Nanobody mutations against a bacterial TRAM domain-containing protein

The starting design is a nanobody that sits against the strands and loops of a bacterial TRAM domain-containing protein, using all three CDR loops and part of its framework. All structures and outcomes here come from computed predictions of the interface, with no affinity measured.

Target sequence: MRGRIESGQLVTIAPADGSQVTVGDAVFIRWKGGYLLHLIVEHRGDQVLIGNNIGRINGWAPASAVLGRVVAVEG

Starting design: EVQLVESGGGLVQPGRSLTLSCAASGFKLSNFLNGWYRQAPGKQRELVAAIAGGSTHYADSVKGRFTISRDNAKNSIYLQMNSLRPEDTALYYCAALNLLGLLDYWGQGTQVTVSS

Structure prediction before any mutation:
């Protein structure tokens, strides 16, 4: 999956689930009825703690809510 | 040169307090999600506390005892550790995480040992 973020950078997102991501990864994740591109702050087996670097630490989500991870950043 | 340097670790008795510091050079900490992580021998590294903007998060084991703070003028984060327990013994790491996930910064760690 490809998309642009607010800075104009193009990111490439590969399909991934919570077992395939580690602390520091940026992930595409279902959150509260929507979707976010956020950091993995901690990984606790079946849960991941997510946040963004400038705004907030959102809280824990099921690892199963992870849909993909960023594998490349362009431009 | 980008660096994160931790300080303030030491040997203390149970019930005492320590303050850890982490100074960043070469980048602004405020542009990152910052955190303190710890690793005890034979255990996995775990999050202790994190700060991003005005938002903080604490591990259940340290809530009410530890406080993370950030001083943007000094480009530093701190961990105030009160009511220390033997199970808090670990190597404590400072980290700065970026949303794009391809480059994270970690310090080398400062040792905290809580023993009678």
């Amino acid at each position: 999956m490809r998309g642009r973020i607010e800075s104009g950078q193009l990111v490439t997102i590969a399909p991934a689930d919570g077992s395939q991501v580690t602390v520091g990864d940026a992930v595409f994740i279902r959150w509260k009825g929507g979707y976010l591109l956020h950091l993995i702050v901690e990984h606790r087996g079946d849960q991941v703690l997510i946040g963004n670097n400038i705004g907030r630490i959102n809280g824990w989500a099921p690892a199963s809510a992870v849909l993909g991870r960023v594998v490349a950043v362009e431009g | 040169e980008v660096q994160l340097v931790e300080s303030g670790g030491g040997l203390v008795q149970p019930g005492r307090s320590l303050t850890l510091s982490c100074a960043a050079s070469g980048f602004k900490l405020s542009n990152f999600l910052n955190g303190w992580y710890r690793q005890a021998p034979g255990k996995q590294r775990e999050l202790v506390a994190a700060i991003a903007g005005g938002s903080t998060h604490y591990a259940d084991s340290v809530k009410g005892r530890f406080t993370i703070s950030r001083d943007n003028a000094k480009n530093s984060i701190y961990l105030q550790m009160n009511s220390l327990r033997p199970e808090d013994t670990a190597l404590y790491y400072c980290a700065a995480l970026n949303l794009l996930g391809l480059l994270d910064y970690w310090g080398q760690g400062t040792q905290v040992t809580v023993s009678s």

Numbering runs sequentially along each chain, without an antibody scheme, and residues belong to the binder unless marked as the target's. Leu33 in CDR1 rests on target Leu39, Val41, Gly51 and Asn53. CDR2 lies around target Ile57, while framework Tyr37 and Leu47 hydrogen-bond with target Val41 and Glu42, respectively. The CDR3 leucines spread over a largely nonpolar surface that includes target Ile5, Leu39 and Val73. Each design is made from the baseline, the best design so far, and compared with it.

The first design combines G54S in CDR2 with N98H and G101K in CDR3, and computed binding goes up sharply. Asn98 only grazes the target, whereas His98 lies against target Asn53 and hydrogen-bonds to it. Ser54 and Lys101 make no lasting contact, but Ala52 now reaches target Gly55, and Leu99 adds target Ala26 and Leu37. The histidine is a plausible contributor, though its effect is not isolated. All three mutations enter the baseline.

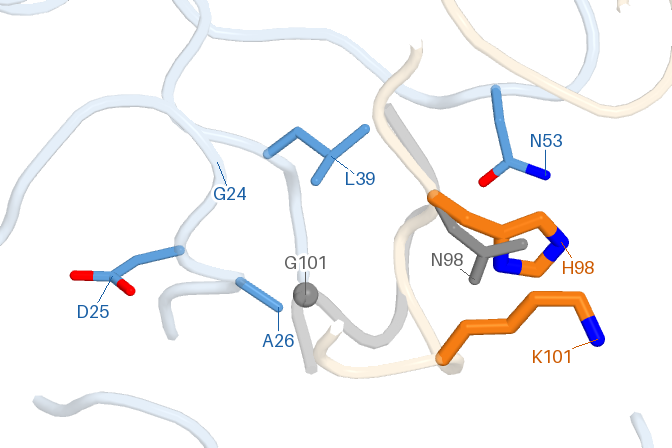
N98H and G101K, with old side chains in gray, new ones in orange, and target Gly24, Asp25, Ala26, Leu39 and Asn53 in blue. Each close-up shows one of several predicted models, with close polar atoms joined by dashes; the discussion ignores those that don't recur across predictions.

With L33H, H98V and L100I, the modelled interaction gets much weaker, and the binder has no reliable placement. A polar ring replaces Leu33 at a mostly hydrophobic site, valine cannot make the side-chain hydrogen bond to target Asn53, and the leucine on target Ile5 changes shape. Any of these could be responsible, and none is kept.

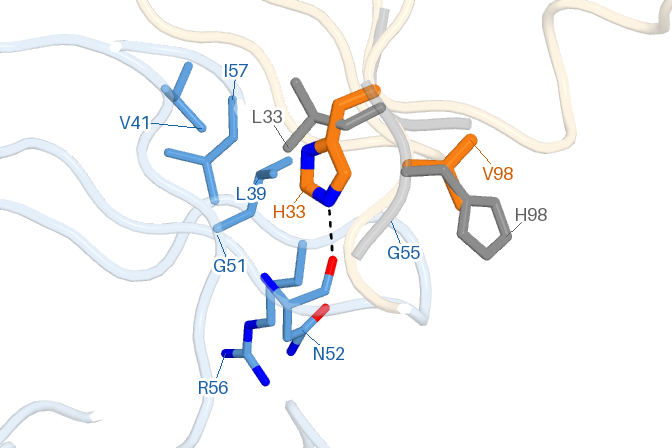
L33H and H98V near target Leu39, Val41, Gly51 and Ile57.

D104K, at the end of CDR3, is predicted to be very harmful. Asp104 only brushes target Val23 and Gly24, yet reversing its charge leaves the binding mode uncertain. Those light contacts do not explain the loss, and the baseline is unchanged.

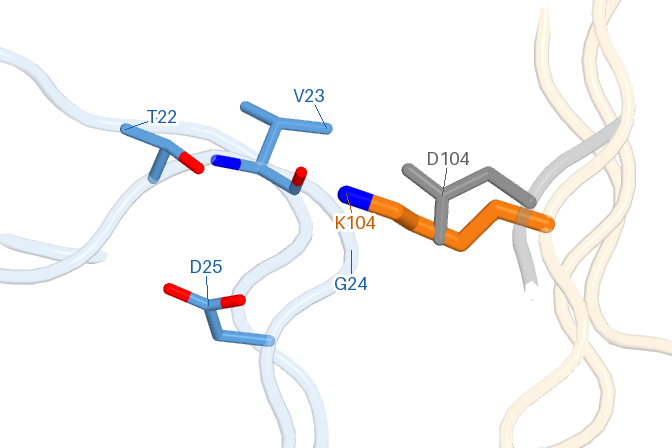
D104K overlaid on the baseline pose, beside target Thr22, Val23, Gly24 and Asp25.

D104L, at the same position, is predicted to be helpful. Leucine touches target Val23 and Gly24 just as lightly, and Trp106 loses its contact with target Val23. An uncharged side chain may be easier to accommodate here, but no new contact accounts for the gain. Leu104 is carried forward.

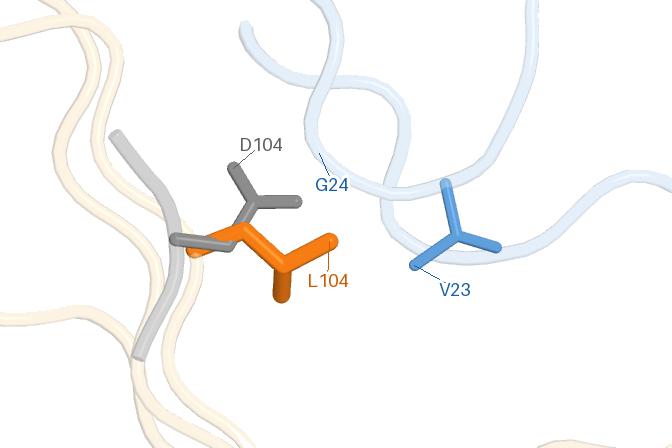
D104L beside target Val23 and Gly24.

A design carrying L33F, G53A and S55Y is predicted to bind far more weakly and is dropped. No dependable pose emerges. Each mutation adds bulk: position 33 against target Leu39 and Val41, position 53 near target Gly55, and position 55 where serine hydrogen-bonds to the backbone of target Ile57. Crowding is a reasonable guess, though it cannot be traced to one site.

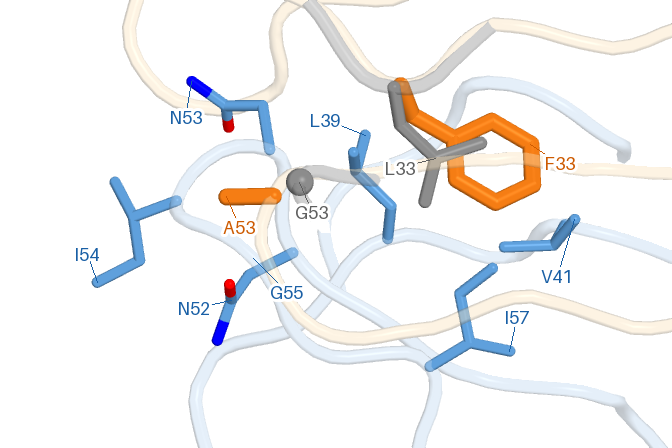
L33F and G53A overlaid on the baseline pose, near target Leu39, Val41, Asn53 and Gly55.

After I51T in CDR2, computed binding goes down steeply. The faint contact of Ile51 with target Ile57 disappears, and Leu100 comes off target Ile5. Since isoleucine offers so little directly, it may instead support the binder's own structure in a way the smaller, polar threonine cannot. Ile51 stays.

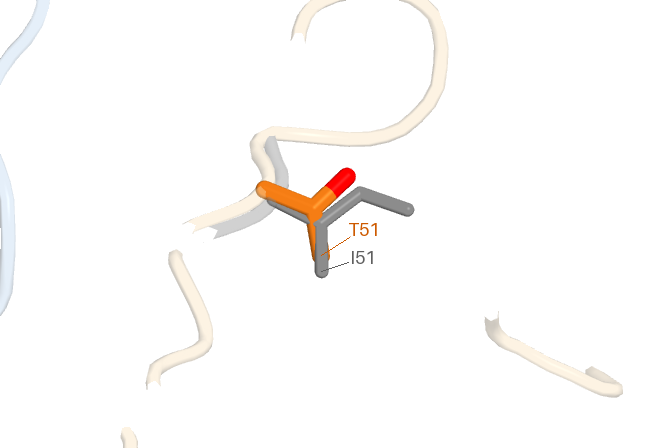
I51T with the old binder overlaid on the new pose and no target residue close enough to draw.

Together, F32Y, S55G and L97D are predicted to be strongly harmful, and the complex cannot be modelled with confidence. Phe32 only skims target Asn53, but glycine removes the Ser55 side chain beside target Arg56 and Ile57. Aspartate also brings a charge to where Leu97 covers target Gly24 and Leu39. Burying that charge is probably costly, although the effects cannot be separated. The baseline stands.

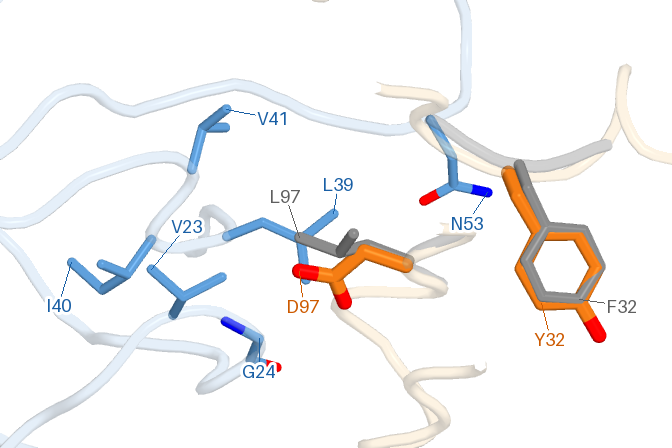
L97D and F32Y overlaid on the baseline pose, with target Val23, Gly24, Leu39 and Asn53.

L99V alone makes the modelled interaction much weaker. Leu99 nestles among target Ala26, Leu37, His38 and Leu39 and makes a backbone hydrogen bond with target Asn53, while the valine design finds no clear pose. Valine is shorter and branches next to the backbone, so it likely fills this site poorly. Leucine is retained.

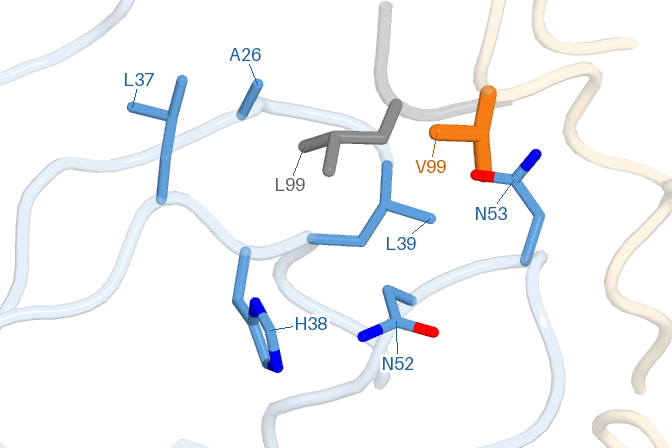
L99V overlaid on the baseline pose, among target Ala26, Leu37, His38 and Leu39.

The combination of N31D, S55D and L97F leaves computed binding about level. Asp31 keeps the backbone hydrogen bond to target Asn53, and Asp55 preserves the serine's contacts with target Arg56 and Ile57. Phe97 adds target Val23 to the surface leucine covers, Leu104 settles onto target Gly24, and Trp106 regains target Val23. The extra contact brings no net benefit, so the design is not adopted.

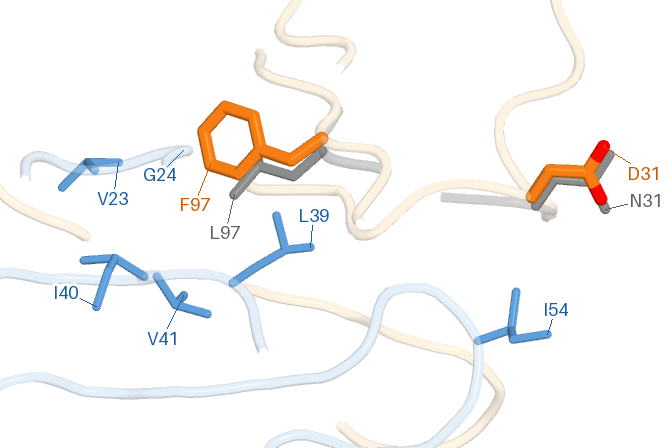
L97F and N31D with target Val23, Gly24, Leu39 and Ile54.

N31D by itself is predicted to be harmless, with no clear gain. The hydrogen bond to target Asn53 involves the backbone and survives the swap between these similarly sized side chains. The baseline does not change.

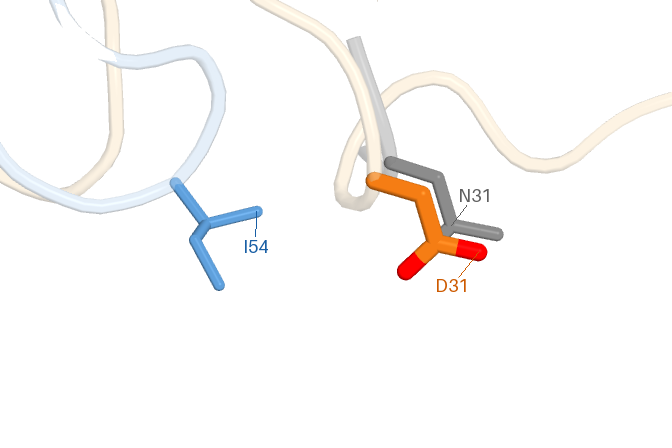
N31D near target Ile54.

With N31D, L97F and L104K, the nanobody is predicted to bind more tightly. Asp31 holds its backbone bond, and Phe97 again spans target Val23, Gly24 and Leu39. Lys104 lies along target Gly24 and Asp25, forming a salt bridge with the latter. Leu102 also picks up target Val71, and Trp106 returns to target Val23. The salt bridge is an appealing explanation, but Lys104 is predicted to be very harmful in the earlier D104K design, so its value seems to depend on its surroundings, perhaps on Phe97. All three mutations join the baseline.

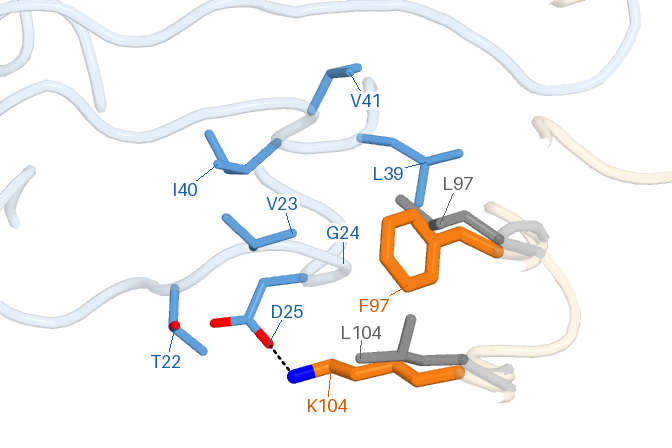
L97F and L104K with target Val23, Gly24, Asp25 and Leu39.

When S55M, F97Y and L102K are introduced, computed binding goes down heavily and the pose becomes unreliable. Methionine lacks the serine hydroxyl near the target Ile57 backbone, while tyrosine adds a hydroxyl to the ring on target Val23 and Leu39. Lysine puts a charge where Leu102 covers the hydrophobic run from target Val70 to Val73. Each is a possible mismatch, and all are discarded.

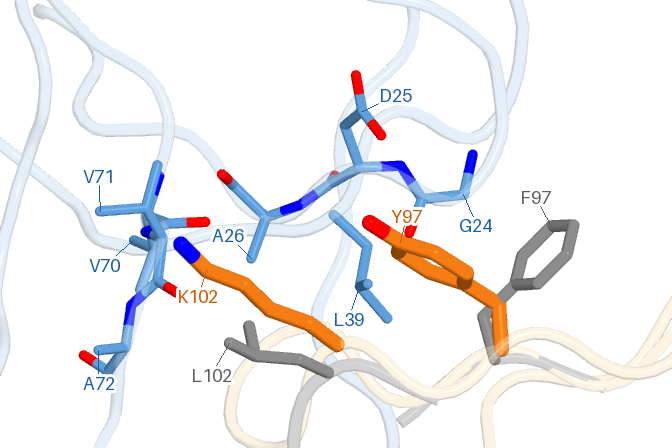
L102K and F97Y overlaid on the baseline pose, near target Gly24, Leu39, Val70, Val71 and Ala72.

The single mutation L33Q is predicted to be severely harmful, leaving no trustworthy placement. Glutamine is close to leucine in size but presents a polar amide to target Leu39 and Val41, which suggests that this site needs hydrophobic contact. Leu33 remains.

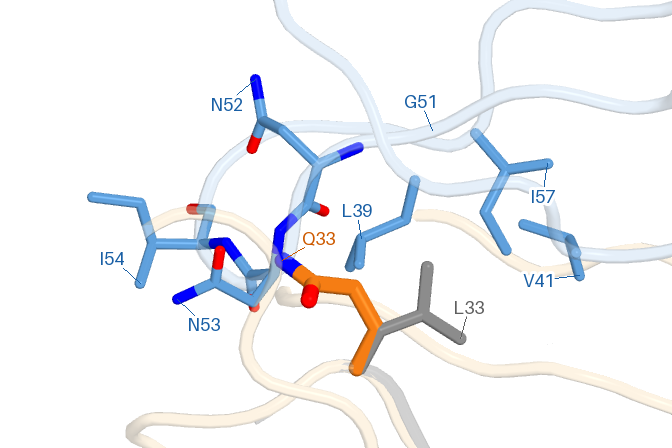
L33Q overlaid on the baseline pose, against target Leu39, Val41, Gly51 and Asn53.

D31Y gives a design predicted to bind much more weakly. Position 31 loses its backbone hydrogen bond to target Asn53 and gains no steady contact in exchange, while His57 parts from target Trp60. The large ring may shift how CDR1 sits, so even a backbone contact can depend on the side chain. Asp31 is kept.

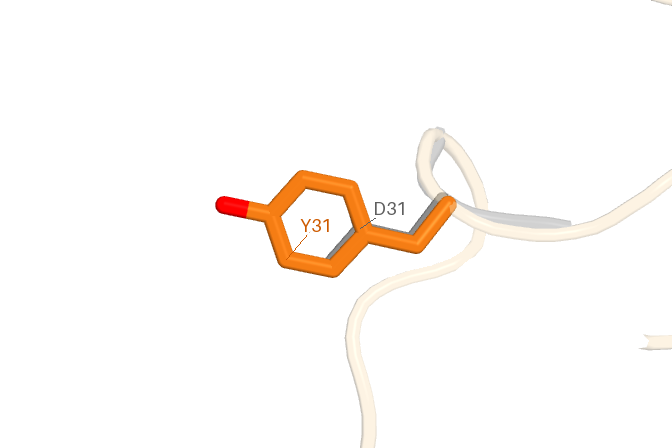
D31Y with the old binder overlaid on the new pose and no target residue within drawing range.

For D31H, F32L and L99V together, the modelled interaction gets far weaker, and no convincing pose is found. All three positions border target Asn53 in the baseline. L99V alone causes a large predicted loss, so this design says little about the two CDR1 mutations. It is set aside.

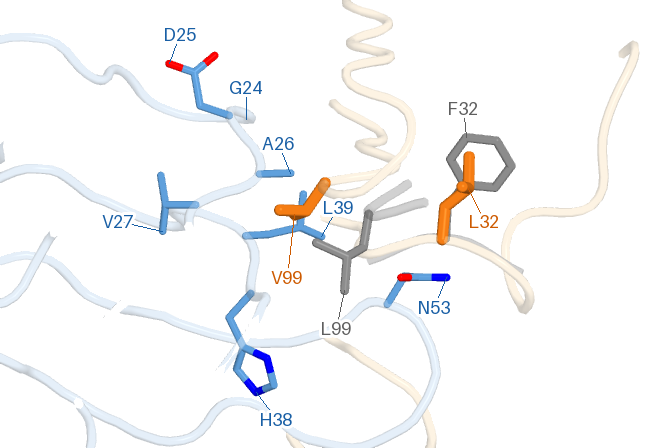
L99V and F32L overlaid on the baseline pose, with target Ala26, His38, Leu39 and Asn53.

Combining D31L, F97I and L99I sends computed binding down a long way. Leu31 retains the backbone bond to target Asn53, but Ile99 loses its own despite keeping the same packing partners. Ile97 falls short of target Val23, Leu33 leaves target Gly51, and Leu102 leaves target Val71. The interface appears to loosen in several places, and the baseline is unchanged.

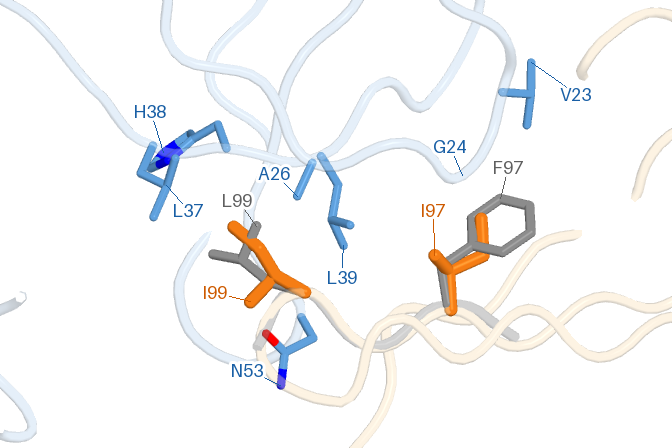
L99I and F97I with target Val23, Ala26, Leu37, Leu39 and Asn53.

On its own, L99I is predicted to be harmful, though less drastically. Isoleucine keeps the leucine's contacts, including the backbone bond, and adds target Asn52, but His57 loses target Trp60. The local contacts do not explain the drop. Taken with L99V, it suggests that branching next to the backbone suits this position poorly. Leu99 stays.

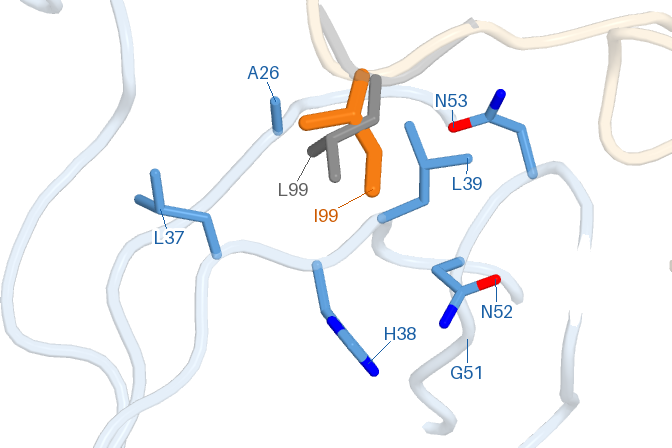
L99I among target Ala26, Leu37, His38, Leu39, Asn52 and Asn53.

H98Y leaves the modelled interaction about as strong as before. Tyrosine still lies against target Asn53 but lacks the histidine's hydrogen bond, so ring contact may matter more here than that bond. The baseline keeps His98.

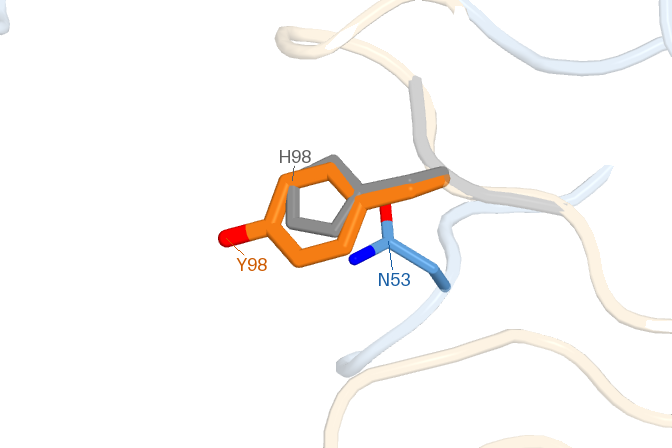
H98Y beside target Asn53.

The best design carries N31D, G54S, L97F, N98H, G101K and D104K, the last reached by way of leucine. It is predicted to bind far more tightly than the starting design, and its interface is modelled with confidence.

Final design: EVQLVESGGGLVQPGRSLTLSCAASGFKLSDFLNGWYRQAPGKQRELVAAIAGSSTHYADSVKGRFTISRDNAKNSIYLQMNSLRPEDTALYYCAAFHLLKLLKYWGQGTQVTVSS

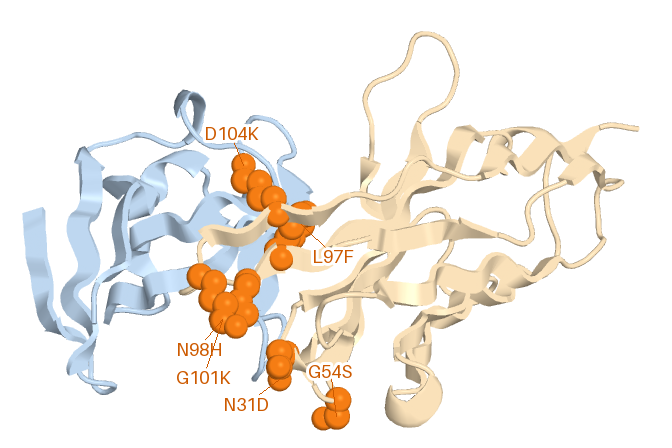
The final complex, with the target in pale blue, the binder in pale orange and side chains that differ from the start as orange spheres.

Against this target, the predictions favor a closely fitted hydrophobic interface: leucine at position 33 on target Leu39 and Val41, and leucine at 99 between target Ala26 and the strand from Leu37 to Leu39. Phenylalanine or leucine suits position 97. Leu102 covers target Val70 to Val73, though it is never mutated alone, and Ile51 is worth keeping despite its slight contact. Tyr37, Leu47, His57 and Trp106 extend the interface but are not varied.

Around that core, the predictions favor asparagine or aspartate at 31 and histidine or tyrosine at 98, both meeting target Asn53, and a small hydrogen-bonding side chain at 55. Lysine at 104 can pair with target Asp25, but is favored only in the design that also has Asp31 and Phe97. They argue against polar groups on the hydrophobic patches, valine or isoleucine at 99, threonine at 51 and tyrosine at 31.